# Designing a minibinder against a DUF4176 protein

This site on a DUF4176 domain-containing protein from Eubacteriales poses a mixed chemical problem. Hydrophobic side chains lie among acids and bases across strands, loops and helices, so a binder must cover greasy surface without stranding charged or polar groups.

Target sequence: MYKDLLPIGSIVRLKEGTKKLMITGRIICRAGSDEIFDYVGCTYPEGLTDAKNMLFFNRDAIEEKFFIGFQDKEEIDFREQVLANLGELEVVDGKIVQKEN

The starting binder has 94 residues: GSLSSDDYITLRDILRNNGLEEELDRRPESTPRDVGRVAAENYAFMKEAGAENVPKSPEEGFERYLRQNDPEYLKDPVLKAIALEAFRAYLAEQ

In silico complex, binder last:
């Protein structure tokens, strides 16, 4: 269920980390992997200075939330009408598909 | 490594594979009542999340939302009143 994902631009810290991260994307998978991540982020405040600073993590890795990102009608509509309706996802033959429920 | 779309399966890819790519072009209409409702939803979401930037009161949340997203409402008492009524109505339902 993705209805409760934090907005992009949210700033968090992970349980095993000391740096703040800014969420830059939601729902992502590395090619060839079967693990779908809730979030991708970059270190704060420097941002995406190169690909080596990208971090992939799930909601259960978050220890502290410093800032909830920008939420207007477009963001809320997207989360409630698009993300919420994806249901559970899985990787099948290199493609991400909705699980049958 | 380098950032490359070939290295990742993104939300756009997932939406495309499921026939939902056009959802990325959604632009909901925004009436004054919609502005009030969205401001209330924003406040409620932030309060539940518990982050450091949560407004200290519903009133602060409403004013902050307008200042950031619909500043013309701060200059138009009629629009502001309509939005505020919707804001309060949404929160009362929670």
């Amino acid at each position: 269920m993705y209805k409760d994902l934090l907005p992009i631009g949210s700033i968090v810290r992970l349980k095993e980390g000391t740096k703040k991260l800014m969420i830059t994307g939601r729902i992502i998978c590395r090619a060839g992997s079967d693990e779908i991540f809730d979030y991708v982020g970059c270190t704060y405040p420097e941002g995406l200075t190169d690909a080596k600073n990208m971090l992939f993590f799930n909601r259960d890795a978050i220890e502290e939330k410093f800032f909830i990102g920008f939420q207007d009608k477009e963001e809320i509509d997207f989360r409630e009408q698009v993300l919420a309706n994806l249901g559970e996802l899985e990787v099948v033959d290199g493609k991400i598909v909705q699980k049958e429920n | 490594g380098s950032l490359s779309s070939d290295d990742y399966i993104t939300l756009r890819d997932i939406l495309r594979n499921n026939g939902l790519e056009e959802e990325l072009d959604r632009r909901p209409e925004s009436t004054p009542r919609d502005v009030g409702r969205v401001a209330a939803e924003n406040y409620a979401f932030m309060k539940e999340a518990g982050a450091e930037n949560v407004p200290k009161s519903p009133e602060e949340g409403f004013e902050r939302y307008l200042r950031q997203n619909d500043p013309e409402y701060l200059k138009d008492p009629v629009l502001k009143a309509i939005a505020l009524e919707a804001f309060r109505a949404y929160l009362a339902e929670q």

All structures and outcomes here are computed by a structure prediction model, and none has been tested experimentally. Each variant makes replacements in the best design so far, initially the starting binder, and is compared with it.

1. What happens on changing leucine 11 to glutamine and glutamate 52 to isoleucine? Predicted affinity falls sharply, and no reliable binding pose emerges. Binder Leu11, in helix 1, normally rests against target Ile27, Phe78 and Leu83 and forms a backbone hydrogen bond with Ile27. A polar amide probably suits this greasy patch poorly, although the loop replacement beside target Phe66 may also contribute.

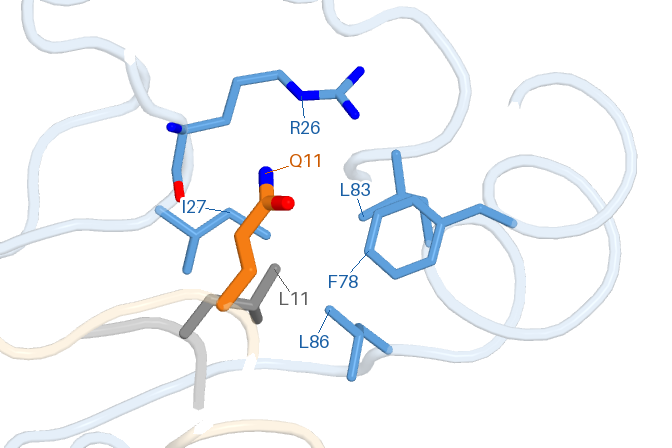
Leucine 11 to glutamine near target Ile27, Phe78 and Leu83, with the old side chain gray, the new one orange and target residues blue. Dashes in these pictures mark polar contacts in a single prediction; the text goes by what most predictions agree on, which may be fewer bonds.

2. What does methionine 46 to alanine do? Predicted affinity decreases greatly, leaving the pose uncertain. Binder Met46 reaches from helix 3 to target Ile68. This lone replacement shows that the side chain matters, plausibly because a methyl group is too short to cover that hydrophobic neighbor.

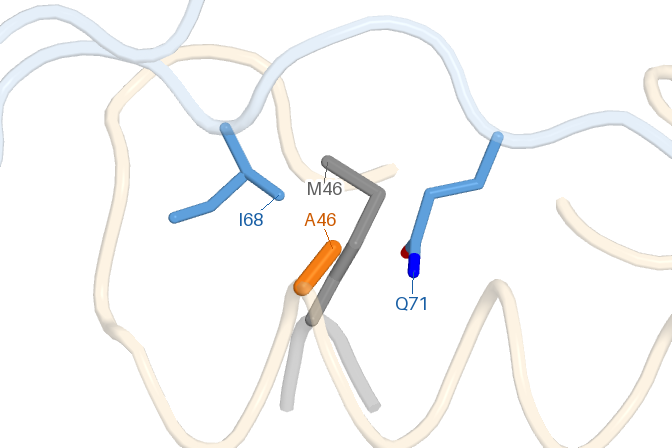
Methionine 46 to alanine, with target Ile68 and Gln71.

3. How does glutamate 41 to histidine fare with asparagine 53 to aspartate? Predicted affinity is lower, and the model cannot place the binder confidently. In the starting binder, Glu41 of helix 3 touches target Ile76 near the like-charged Glu80, while loop residue Asn53 meets target Phe67 and hydrogen-bonds to the Ile68 backbone. Aspartate lacks asparagine's side-chain donor, which might outweigh any relief from repulsion.

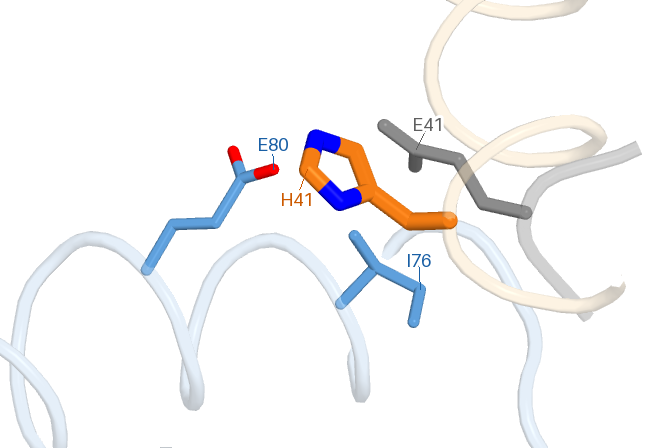
Glutamate 41 to histidine, with target Ile76 and Glu80.

4. What follows from tyrosine 8 to phenylalanine plus phenylalanine 45 to leucine? Predicted affinity falls steeply, with no dependable pose. Binder loop residue Tyr8 originally lies against target Ile28, Arg30 and Phe56, and Phe45 of helix 3 spans target Leu6, Pro7, Ile68, Gln71 and Arg79. The variant gives up both a hydroxyl and a broad ring, and either could matter.

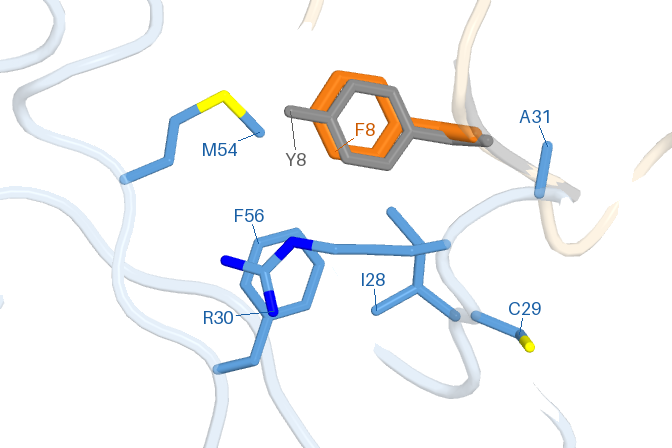
Tyrosine 8 to phenylalanine, with target Ile28, Arg30 and Phe56.

5. What about asparagine 17 to glutamate with alanine 49 to leucine? Predicted affinity is much lower, and the binder's placement becomes unclear. Binder Asn17, in helix 1, only grazes target Lys95 and Ile96, whereas Ala49, in helix 3, sits against target Ile68. Leucine may be too bulky there, though the new charge at 17 cannot be excluded as a cause.

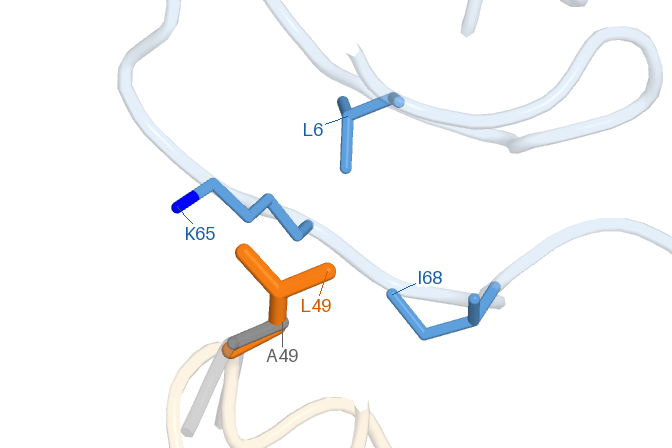
Alanine 49 to leucine, with target Leu6, Lys65 and Ile68.

6. What results from proline 28 to glutamate and valine 38 to glutamate? Predicted affinity decreases sharply, and no convincing complex forms in the model. Binder loop residue Pro28 normally meets target Lys73, Glu74 and Asp77, and Val38 of helix 3 meets target Asp72, Lys73 and Ile76. Adding carboxylates to this already acidic neighborhood probably causes repulsion.

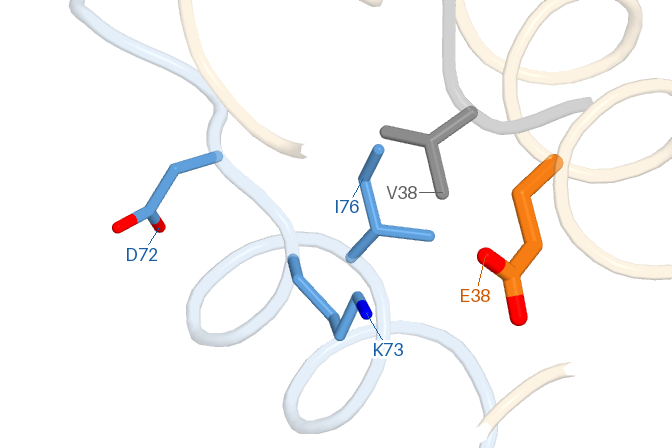
Valine 38 to glutamate, with target Asp72, Lys73 and Ile76.

7. How does tyrosine 8 to phenylalanine behave alongside proline 28 to leucine? Predicted affinity falls, again without a trustworthy pose. Binder Tyr8 loses its hydroxyl near target Arg30, and the loop beside target Lys73 loses proline's rigidity. Both replacements tried at 28 could loosen that loop, but neither position has been changed alone.

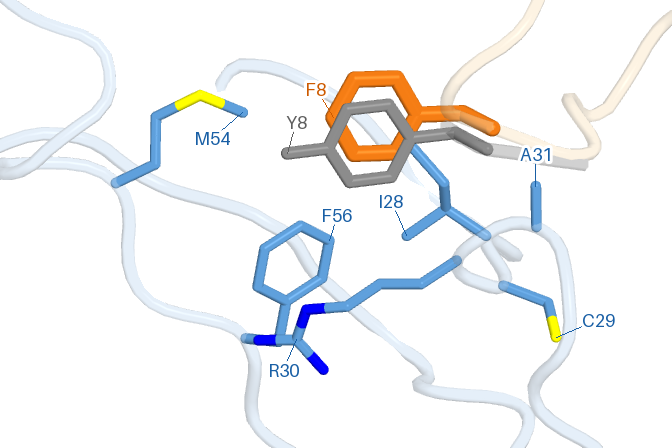
Tyrosine 8 to phenylalanine, with target Ile28, Arg30 and Phe56.

8. What comes of asparagine 42 to alanine with glutamate 52 to aspartate? Predicted affinity rises greatly, and both replacements are carried forward. In helix 3, binder Ala42 keeps the contact with target Gln71 and adds a backbone hydrogen bond to it, while binder Asn69 gains a bond to the Gln71 backbone. Binder Asp52 still touches target Phe66 and, in this model, escapes the like-charged Glu64. Shorter side chains may allow closer seating, even though binder Arg26 loses its salt bridge to target Asp77. Neither replacement can take sole credit.

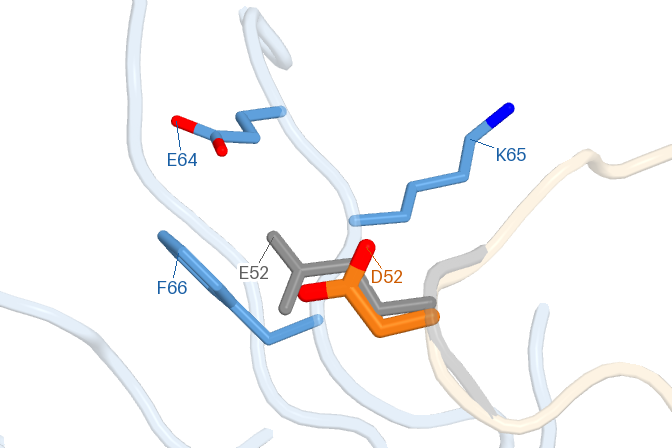
Glutamate 52 to aspartate, with target Glu64, Lys65 and Phe66.

9. What is the effect of glutamate 23 to phenylalanine and phenylalanine 45 to leucine? Predicted affinity decreases. In helix 2, binder residue 23 trades target Val82 for Asp77, Phe78 and Gln81. Binder Leu45 retains target Pro7 and Arg79 but loses Asp4, Leu6 and Ile68, suggesting that leucine underfills the ring's space.

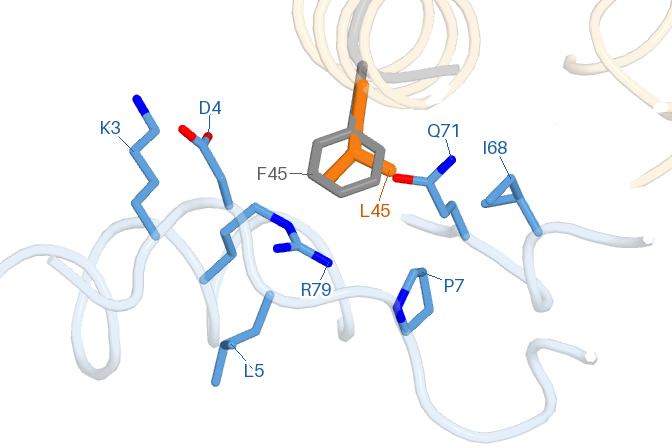
Phenylalanine 45 to leucine, with target Asp4, Pro7, Ile68 and Arg79.

10. What happens with valine 38 to tyrosine and phenylalanine 45 to tryptophan? Predicted affinity is lower. Binder Tyr38 keeps valine's contacts with target Lys73 and Ile76, and Trp45 keeps the phenylalanine's partners while adding target Leu5. The contacts do not explain the decline, though larger rings might strain the fit of helix 3.

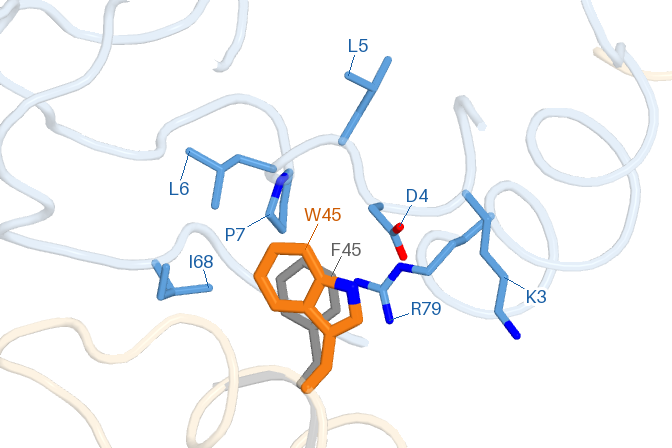
Phenylalanine 45 to tryptophan, with target Leu5, Leu6, Pro7, Ile68 and Arg79.

11. How do aspartate 7 to alanine and alanine 49 to aspartate fare together? Predicted affinity falls a long way. Binder loop residue 7 preserves its backbone hydrogen bond with target Ala31. Binder Asp49 gains a salt bridge to target Lys65 but loses its backbone hydrogen bond to that residue, and brings a charge against target Ile68. Together with variant 5, this hints that position 49 needs to stay small.

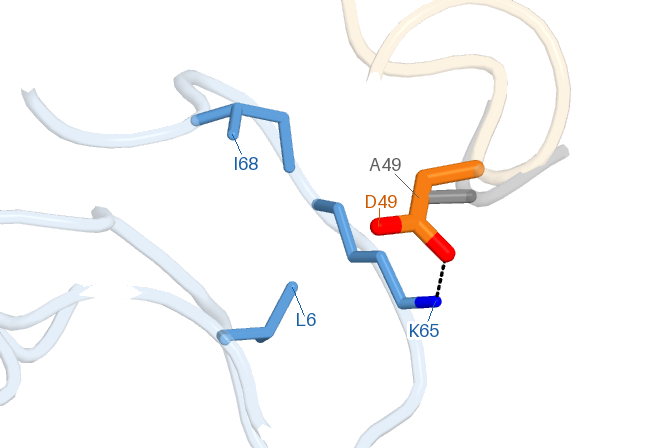
Alanine 49 to aspartate, with target Leu6, Lys65 and Ile68.

12. What does valine 38 to glutamine do alone? Predicted affinity increases, and this becomes the best design so far. Binder Gln38 touches target Lys73 and Ile76, just as valine does. Nearby, binder Glu41 gains a salt bridge to target Arg79, and binder Arg37 no longer crowds the like-charged Lys73. The benefit may therefore be indirect, from a flexible amide that avoids glutamate's charge and tyrosine's bulk.

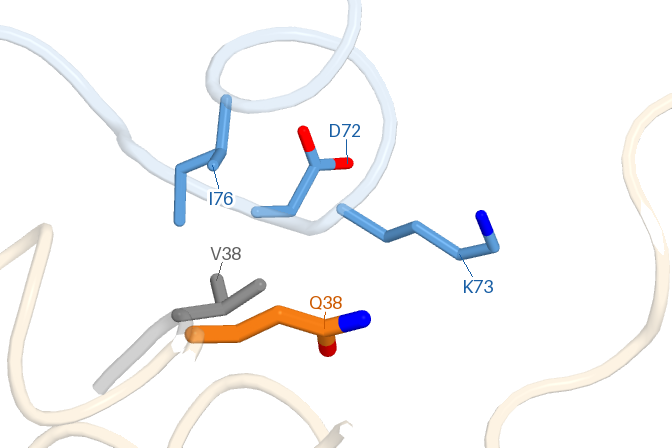
Valine 38 to glutamine, with target Asp72, Lys73 and Ile76.

13. What follows from glycine 50 to glutamine and aspartate 52 to tryptophan? Predicted affinity decreases. Binder Gln50 only brushes target Lys65. Binder Trp52 keeps the Lys65 backbone bond and Phe66 contact, and removes a repulsion with target Glu64 that Asp52 shows in this comparison. However, binder Ala49 loses its backbone bond to Lys65, so losing glycine or adding bulk may distort the loop.

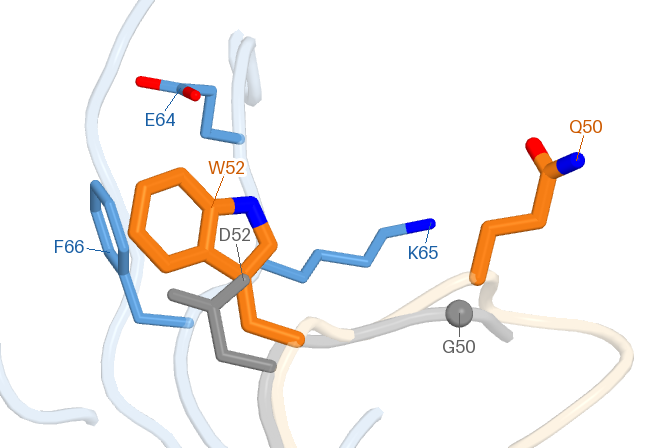
Glycine 50 to glutamine and aspartate 52 to tryptophan, with target Glu64, Lys65 and Phe66.

14. What about leucine 3 to isoleucine with phenylalanine 45 to leucine? Predicted affinity is lower. Binder loop residue 3 loses touch with target Met54, Leu45 retains only target Arg79, and binder Glu41 loses its salt bridge. Leucine at 45 has now accompanied a decline with three different partners, which implicates it without isolating it.

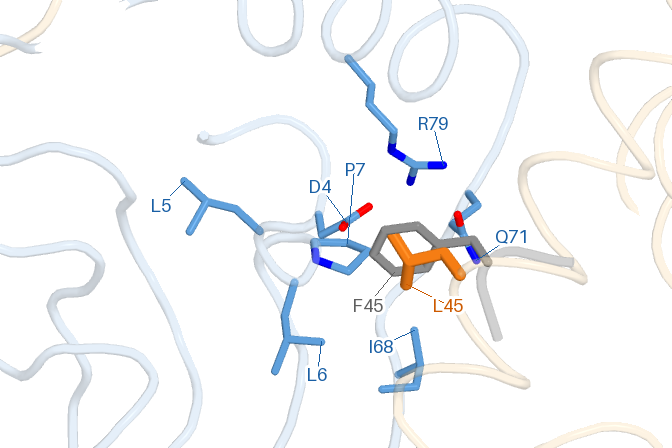
Phenylalanine 45 to leucine, with target Leu6, Pro7, Ile68 and Arg79.

15. What results from isoleucine 14 to threonine and glutamate 23 to leucine? Predicted affinity rises, and both replacements are kept. Binder Thr14, in helix 1, maintains contact with target Ile96. Binder Leu23 settles against target Val82, where glutamate has no stable contact in the preceding design. Binder Leu15 also reaches target Leu86, and binder Leu11 and Asn18 gain hydrogen bonds to the backbones of target Ile27 and Ile96, respectively. Better hydrophobic matching and a reseated helix 1 are both plausible reasons.

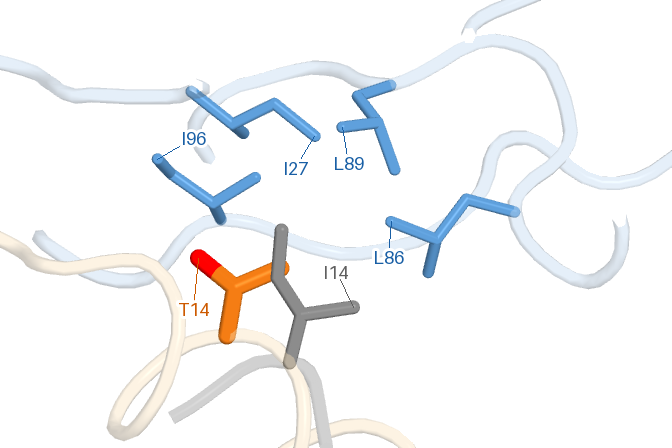
Isoleucine 14 to threonine, with target Ile27, Leu86, Leu89 and Ile96.

16. What happens on changing leucine 15 to valine and leucine 20 to valine? Predicted affinity falls sharply, and the pose shifts. Binder Leu15 of helix 1 covers target Val82 and Leu86, while Leu20 of helix 2 skims target Leu86 and Gln98. Neither valine holds a lasting contact, and binder Arg26 loses its salt bridge to target Asp77. Valine's shorter reach and weaker helix preference could both contribute.

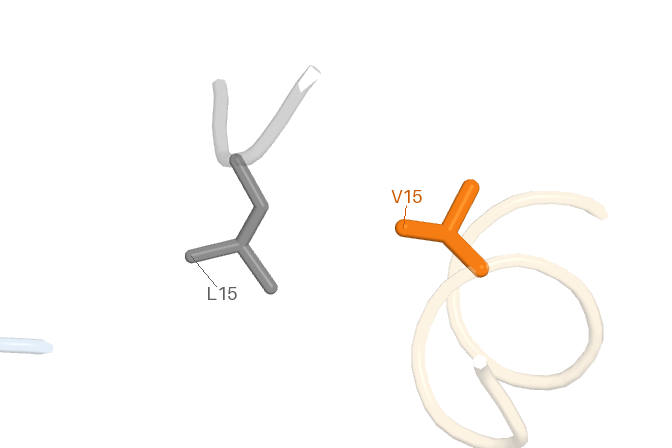
Leucine 15 to valine, with the old binder laid onto the new pose and no target residue close enough to draw.

The best design overall is variant 15, carrying Thr14, Leu23, Gln38, Ala42 and Asp52. Its interface is confidently modelled, and its predicted affinity is far higher than the starting binder's.

Final sequence: GSLSSDDYITLRDTLRNNGLEELLDRRPESTPRDVGRQAAEAYAFMKEAGADNVPKSPEEGFERYLRQNDPEYLKDPVLKAIALEAFRAYLAEQ

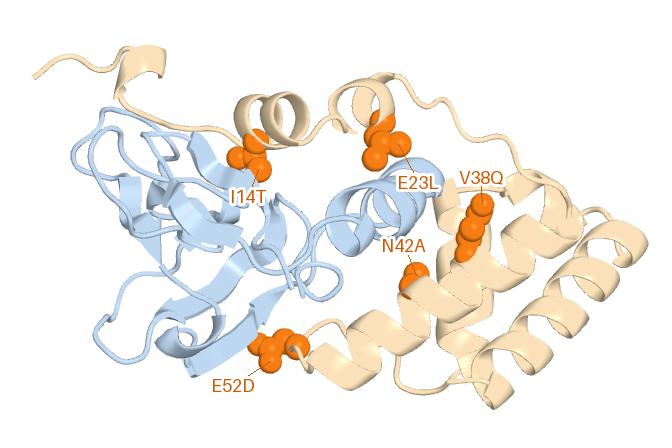
The whole final complex, with the target pale blue, the binder pale orange and side chains that differ from the start as orange spheres.

The predictions favor a binder that covers two hydrophobic regions. Binder leucines 11, 15, 23 and 24 cover target Ile27, Phe78, Val82 and Leu86, with Tyr8 nearby on target Ile28 and Phe56. Binder Phe45 and Met46 cover the region around target Leu6, Pro7 and Ile68, where a medium-sized ring and a long nonpolar side chain appear to fit best.

Around these regions, the predictions favor alanine at binder positions 42 and 49, neutral glutamine at 38, and compact Thr14 and Asp52. Backbone hydrogen bonds involving target Cys29, Ala31, Lys65 and Gln71 support the modelled pose, as do salt bridges from binder Arg26, Arg37 and Glu41 to target Asp77, Glu80 and Arg79, respectively. They disfavor shortening the hydrophobic anchors or making them polar, adding acids at 28 and 38, and enlarging residues 49, 50 and 52, although most of that evidence comes from paired replacements.